# A nanobody against a GWxTD domain protein

The starting design is a nanobody that rests its binding loops on a sheet of the target, with CDR2 and nearby framework reaching a short helix. The target is a GWxTD domain-containing protein from Candidatus Chrysopegis kryptomonas, possibly just one domain of it. All structures and binding effects here come from computation, not experiment.

Target: MYSKLKGVDAKRRFLGLFWAKRGGVEFRRKYLDRVQQANEKFTTRFAPGWKTDRGRVYIIYGPPDDVERYPYTENMKPYEIWHYYNLQGGVIFVFGDRTGFGSYELLHSTLVGEVKNQDWMYLLMQR

Starting nanobody: QVQLQESGGGLVQPGGSLRLSCAASGSTISLNVMGWYRQAPGKQRELVAAIFRRGLTVYADSVKGRFTISRDNAKNTVYLQMNSLKPEDTAVYYCTAQKPGSRVRYWGQGTQVTVSS

Structure prediction before any mutation:
């Protein structure tokens, strides 16, 4: 009864068809593309891009729809605001370079389930 | 290229209110962040409040619940409603604006706010 399905090749073919029908191949390709892009965009001297906070957000949620960059702020550390217009009806992520070495940390997000710190700008002041 | 003009400062008793306005003119496209700093005599300039074009706001802890920043993008104008004013709010209030990616931060001339009985 089950003898036809005991072969390793039969199980491998069934699992391959199963994942192909569920779009698993396309999801894996998209994930790997994002990991590569995160490494190209966010790698620092201290960490590969996929290990950075910007890398995590990029991989999980995809490329942002818009990025505001403020690298030249008097009396403040550099920061970026990432906009996602269609995620939860519109959310942002705020990343700041508190060390000054290009290692942007996630400081604040309006996305439910992410870190919230409405005082994030104070963390970037040099006082 | 961008000029900022503040108005609405003055003398007020403790517990009173003032509304500051700052109108931007000139090359105002992409003034995504606008806000207010203040400087009291003998102190360093400090952030009071900021507002981004898409509505994100930031406040100093010392003014939360008392001050409200708002903006009219059509008029390129930012407002600071200051309620329950205290003597420690006495300062020159400066309007600021910045374009993303720019080295230039624009500053107004400042408007005096004095809270005294």

Numbering runs sequentially along each chain, without an antibody scheme. Every mutation is made in the nanobody, on the best design so far, called the parent sequence.

## Loop contacts across the sheet

Problem: R103A shortens a CDR3 arginine that lies against the target's Tyr72. Does predicted binding drop?

Solution: Yes, steeply, and the mutant has no reliable placement. Alanine probably cannot cover the tyrosine ring as the long arginine does.

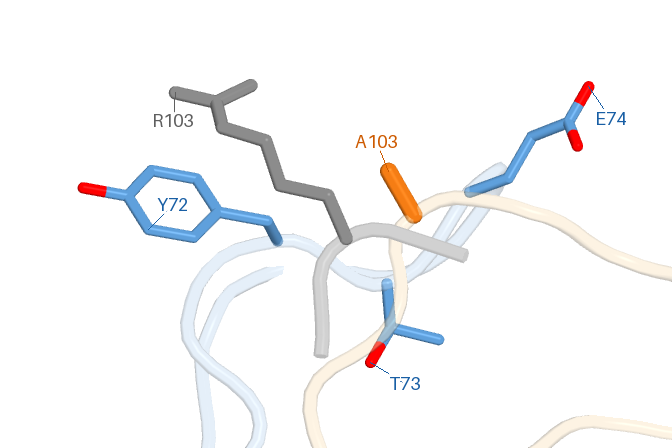
R103A near Tyr72, Thr73 and Glu74, with the old side chain gray, the new one orange and target residues blue. These views use one predicted model apiece and draw its polar contacts as dashes; the discussion ignores those that don't recur across predictions.

Problem: Leu56 in CDR2 touches the target's Ile92 and Trp120. Would L56T beat the parent sequence?

Solution: Probably not; it is predicted to fall far short, with no dependable docking. A shorter, more polar side chain likely suits these greasy neighbours poorly.

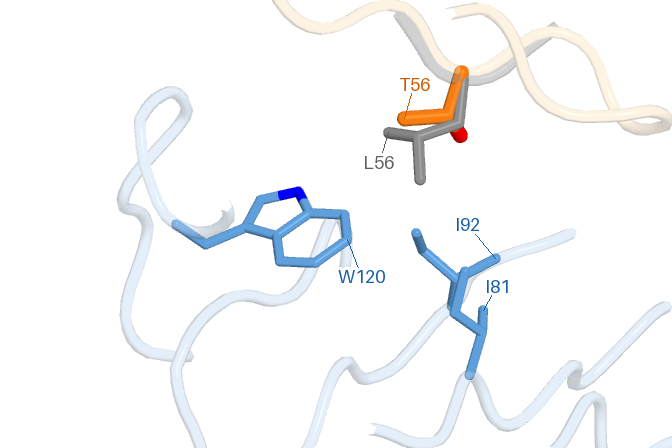
L56T laid onto the parent's pose, with target Ile81, Ile92 and Trp120.

Problem: Asn32 in CDR1 touches and hydrogen-bonds to the target's Glu68. True or false: N32Y changes predicted binding very little.

Solution: True. Tyr32 finds no lasting partner, but the nanobody's Arg53 gains a salt bridge to Glu68, and its Arg54 settles against the target's His83. These may offset the loss. Asn32 stays.

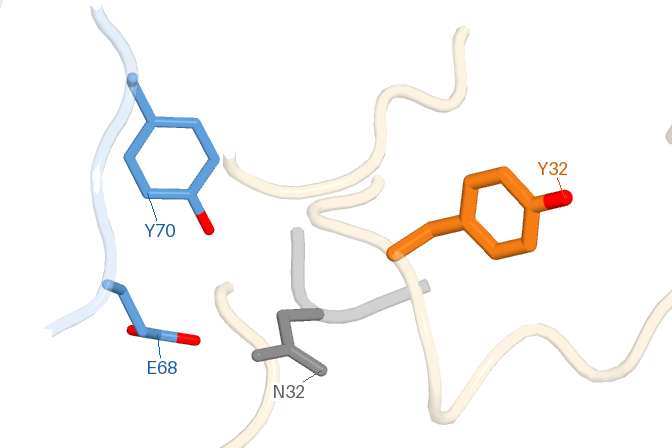
N32Y beside target Glu68 and Tyr70.

Problem: Judge V33L, which enlarges a CDR1 residue resting on the target's Tyr70. Does predicted binding drop?

Solution: No, it climbs sharply, and this mutant becomes the parent sequence. Leu33 only grazes the target's Tyr70 and Tyr79, while the nanobody's Gln98 moves its hydrogen bond from the target's Tyr72 backbone to Thr73. These contacts do not explain so large a gain.

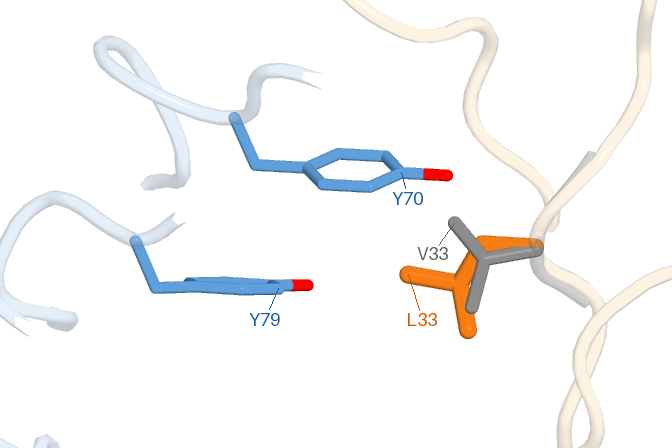
V33L beside target Tyr70 and Tyr79.

## CDR2 and CDR3 around the target's aromatic residues

Problem: Phe52 touches the target's Tyr70, Tyr79, Ile81, Trp120 and Met121, and Gly101 makes a backbone-to-backbone hydrogen bond with its Arg69. Would F52K/G101R beat the parent sequence?

Solution: Probably not; predicted binding is far weaker and the placement uncertain. A charge among hydrophobic residues or the loss of glycine's flexibility could be responsible, but the two cannot be separated.

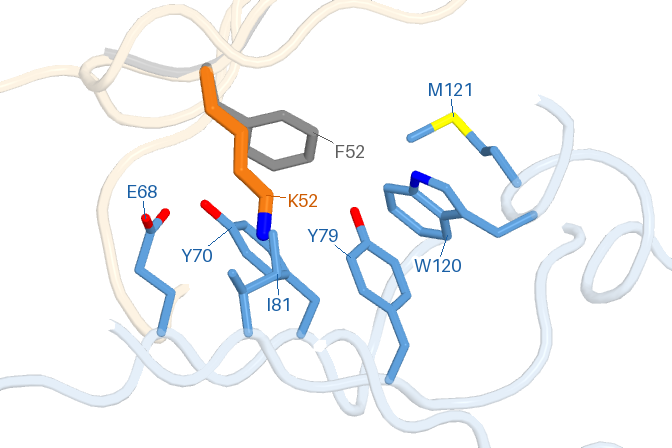
F52K laid onto the parent's pose, with target Tyr70, Tyr79, Ile81, Trp120 and Met121.

Problem: Leu56 contacts the target's Ile92 and Trp120, and Pro100 its Glu68 and Tyr70. True or false: L56N/P100R changes predicted binding very little.

Solution: False; it deteriorates badly, and no convincing complex emerges. Polar asparagine may repeat threonine's difficulty at 56, though Arg100 could also contribute.

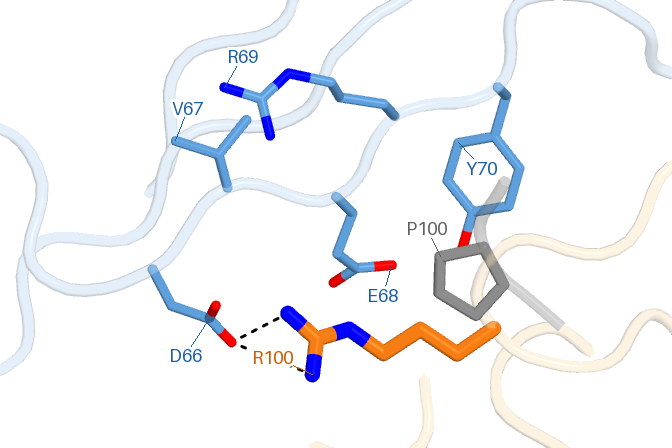
P100R beside target Glu68, Arg69 and Tyr70.

Problem: R103V puts a branched hydrophobic residue where arginine meets the target's Tyr72. Does predicted binding drop?

Solution: Yes, heavily, leaving the docking unresolved. Greasiness alone apparently cannot replace arginine's reach or its positive charge, which can attract an aromatic ring.

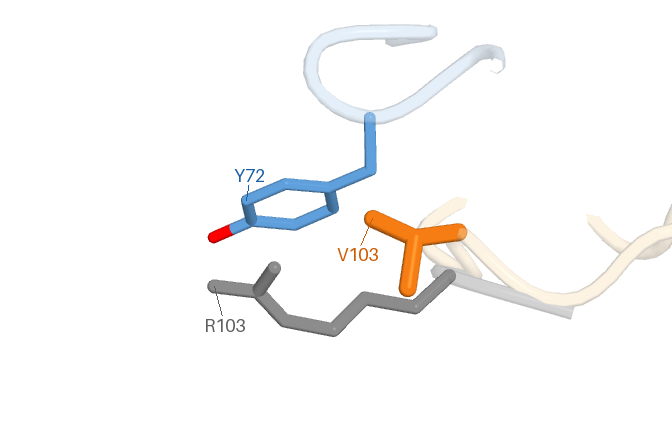
R103V laid onto the parent's pose, with target Tyr72.

Problem: P100L/R103W replaces the proline on the target's Glu68 and Tyr70 and the arginine on its Tyr72. Would it beat the parent sequence?

Solution: Probably not; it is expected to trail far behind, without a trustworthy placement. That fits a preference for arginine at 103, but Leu100 may share the blame.

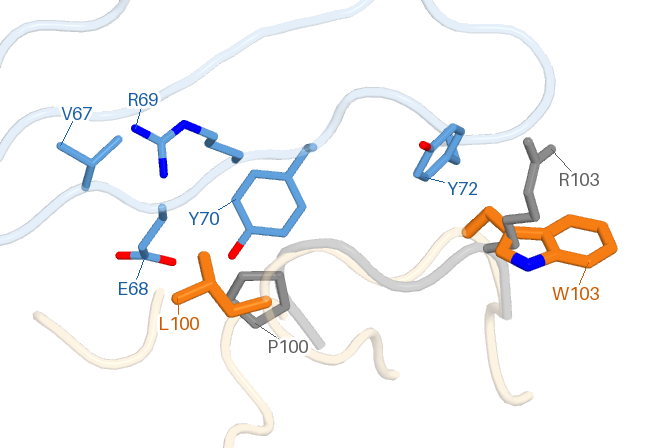
P100L/R103W laid onto the parent's pose, with target Glu68, Tyr70 and Tyr72.

Problem: F52L removes the ring lying among the target's Tyr70, Tyr79, Ile81, Trp120 and Met121. True or false: predicted binding changes very little.

Solution: False; it deteriorates greatly, and the orientation becomes uncertain. In this parent sequence, leucine seems a poor substitute for a flat ring among aromatic neighbours.

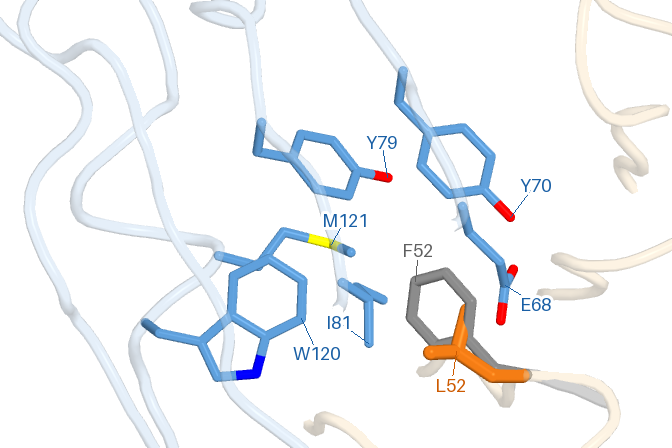
F52L laid onto the parent's pose, with target Tyr70, Tyr79, Ile81, Trp120 and Met121.

Problem: Judge F52I, which offers isoleucine to the same hydrophobic patch. Does predicted binding drop?

Solution: Yes, steeply, again with no settled placement. Moving the branch closer to the backbone apparently does not help.

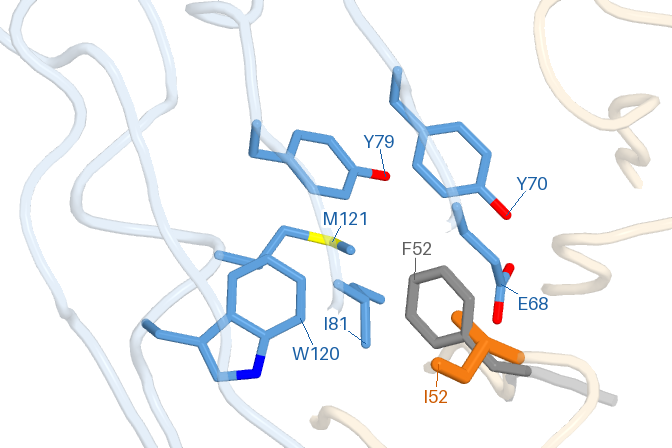
F52I laid onto the parent's pose, with target Tyr70, Tyr79, Ile81, Trp120 and Met121.

Problem: Gln98 touches the target's Tyr70 and hydrogen-bonds to its Thr73. Would Q98R beat the parent sequence?

Solution: Probably not; the prediction is far worse and the docking unreliable. Arginine is longer and its tip cannot accept hydrogen bonds, so it may not fit glutamine's place.

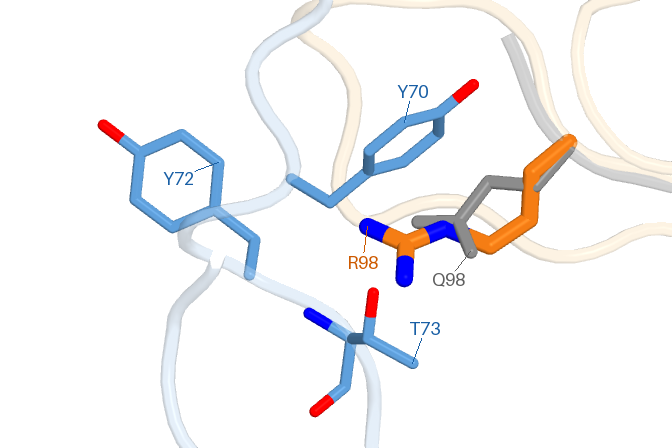
Q98R laid onto the parent's pose, with target Tyr70, Tyr72 and Thr73.

Problem: F52V puts valine in place of the ring on the target's Tyr70, Trp120 and their neighbours. True or false: predicted binding changes very little.

Solution: False; it deteriorates sharply, and no reliable complex forms in the model. As with leucine and isoleucine, a branched side chain may be the wrong shape here.

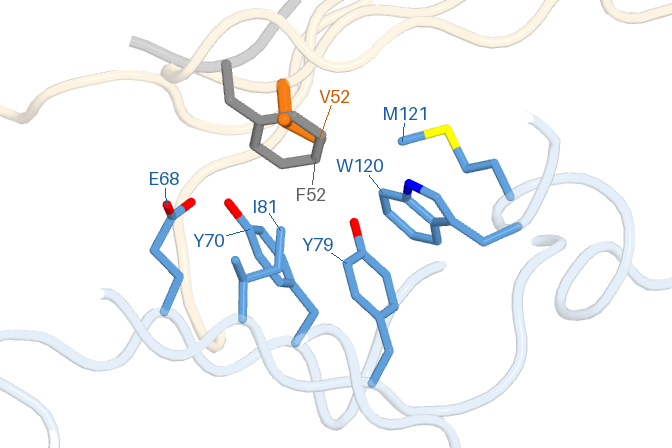
F52V among target Tyr70, Tyr79, Ile81, Trp120 and Met121.

## The helix and the edges of the sheet

Problem: Val58 touches the target's Trp120 and Met121, while Arg105 only brushes its Thr73 and Met76. Does predicted binding drop with V58F/R105E?

Solution: No, it climbs, and both mutations enter the parent sequence. Phe58 spreads over the target's Asp119, Met121, Tyr122 and Met125. The nanobody's Asp61 gains contact and a backbone hydrogen bond with Tyr122, while its Leu47 leaves Met121. Glu105 lies against the target's Thr73 and Glu74, hydrogen-bonding to the latter's backbone despite their like charges. Either mutation could account for the gain.

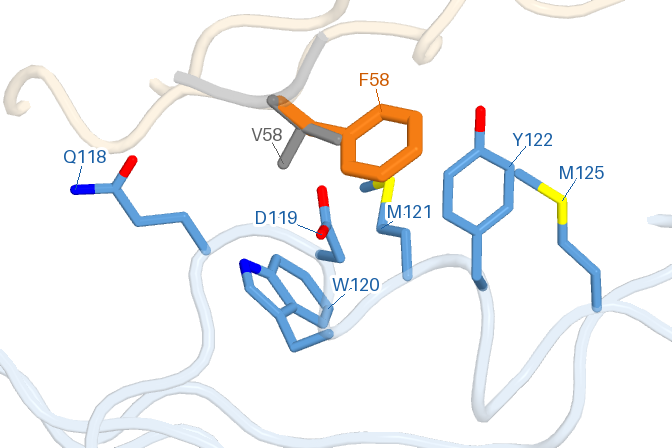
V58F beside target Asp119, Trp120, Met121, Tyr122 and Met125.

Problem: N32G removes the side chain that touches and hydrogen-bonds to the target's Glu68. Would it beat the parent sequence?

Solution: Most likely, yes; predicted binding improves, and Gly32 is kept. It only skims the target's Glu68 and Tyr70, but the nanobody's Leu33 gains a backbone hydrogen bond to Tyr70. Glycine may let the loop settle closer.

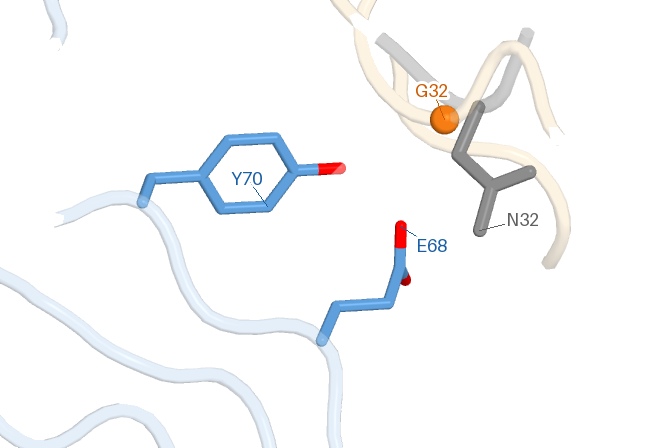
N32G beside target Glu68 and Tyr70.

Problem: Phe52 now touches the target's Tyr70, Tyr79, Ile81 and Trp120, and Arg54 its His83 and Tyr85. True or false: F52G/R54K changes predicted binding very little.

Solution: True, so the parent sequence stays. Gly52 holds no lasting contact, and Lys54 grazes the target's His83, Gly89 and Ile92. The nanobody's Phe58 loses the target's Met125, and its Glu105 stops packing against Glu74. However, nanobody Arg53 now lies against the target's Glu68 and forms salt bridges with it and Asp66. These bridges, or the improved parent sequence, may make the ring dispensable.

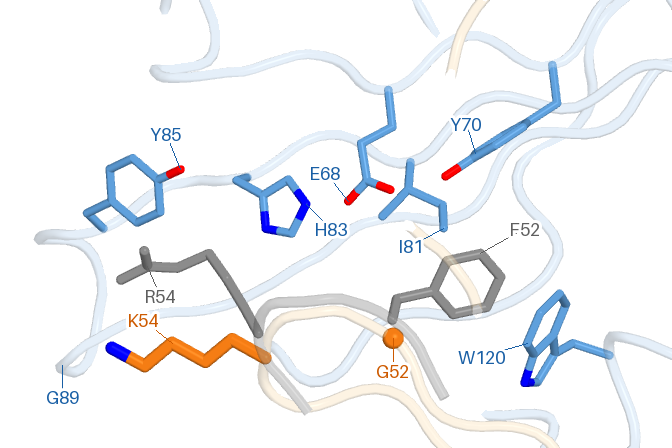
F52G/R54K with target Glu68, Tyr70, Ile81, His83, Tyr85 and Trp120.

Problem: Judge P100S, which replaces the proline against the target's Glu68 and Tyr70. Does predicted binding drop?

Solution: No, it holds steady, and Pro100 is retained. Ser100 keeps the Glu68 contact and trades Tyr70 for a hydrogen bond to the target's Arg69 backbone, apparently an even exchange.

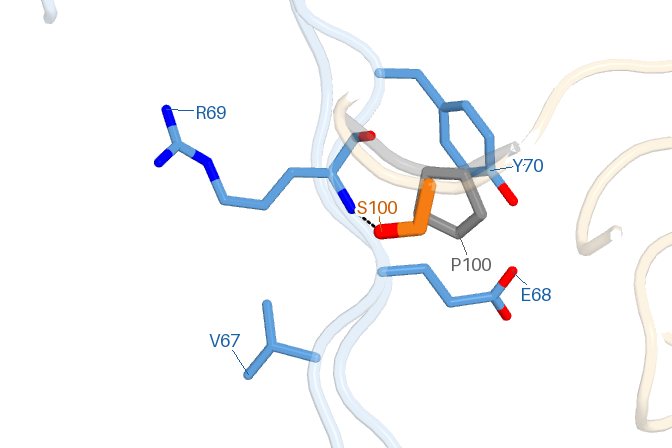
P100S beside target Glu68, Arg69 and Tyr70.

Problem: F58V restores valine where the ring covers the target's Asp119, Met121, Tyr122 and Met125. Would it beat the parent sequence?

Solution: Probably not; they are predicted to be even, and Phe58 stays. Val58 touches the target's Trp120 and Met121, and the nanobody's Asp61 loses its hold on Tyr122. This suggests that R105E supplied much of the earlier joint gain, although Gly32 has arrived since.

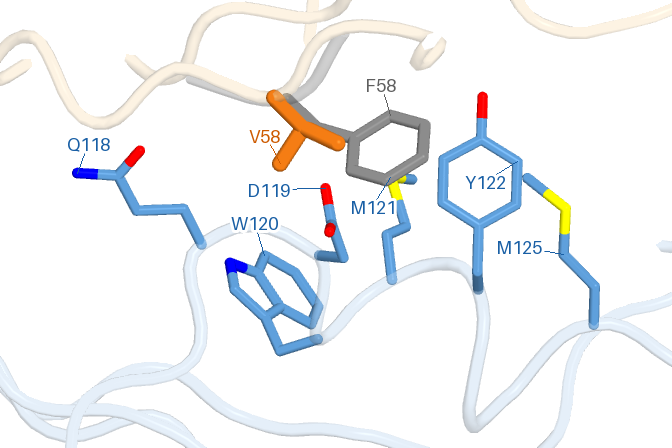
F58V beside target Asp119, Trp120, Met121, Tyr122 and Met125.

## What the target wants

The best design is N32G/V33L/V58F/R105E. It is predicted to bind far better than the start, with a confidently modelled interface.

Final nanobody: QVQLQESGGGLVQPGGSLRLSCAASGSTISLGLMGWYRQAPGKQRELVAAIFRRGLTFYADSVKGRFTISRDNAKNTVYLQMNSLKPEDTAVYYCTAQKPGSRVEYWGQGTQVTVSS

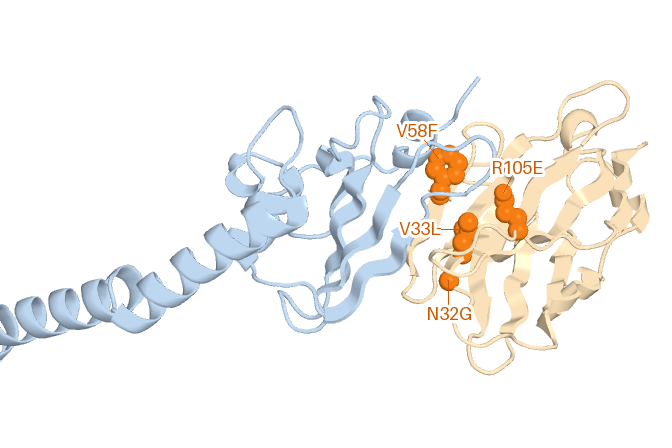
The final complex, with the target pale blue, the nanobody pale orange and side chains that differ from the start as orange spheres.

Along the target's sheet and adjoining loop, the predictions favor a nanobody with glycine at 32 and leucine at 33 beside Tyr70, glutamine at 98 bonding to Thr73, and arginine at 103 on Tyr72. They probably favor glutamate at 105 too, though it is never tested alone. Position 100 accepts proline or serine.

On the hydrophobic patch around the target's Ile81 and Trp120, they favor leucine at 56 and phenylalanine at 52, although glycine at 52 is tolerated alongside Lys54 in the improved design. Valine and phenylalanine serve about equally at 58, against the helix.

The predictions argue against branched aliphatic residues at 52, polar ones at 56, short ones at 103 and arginine at 98. They also show that extra side-chain contacts need not mean stronger binding.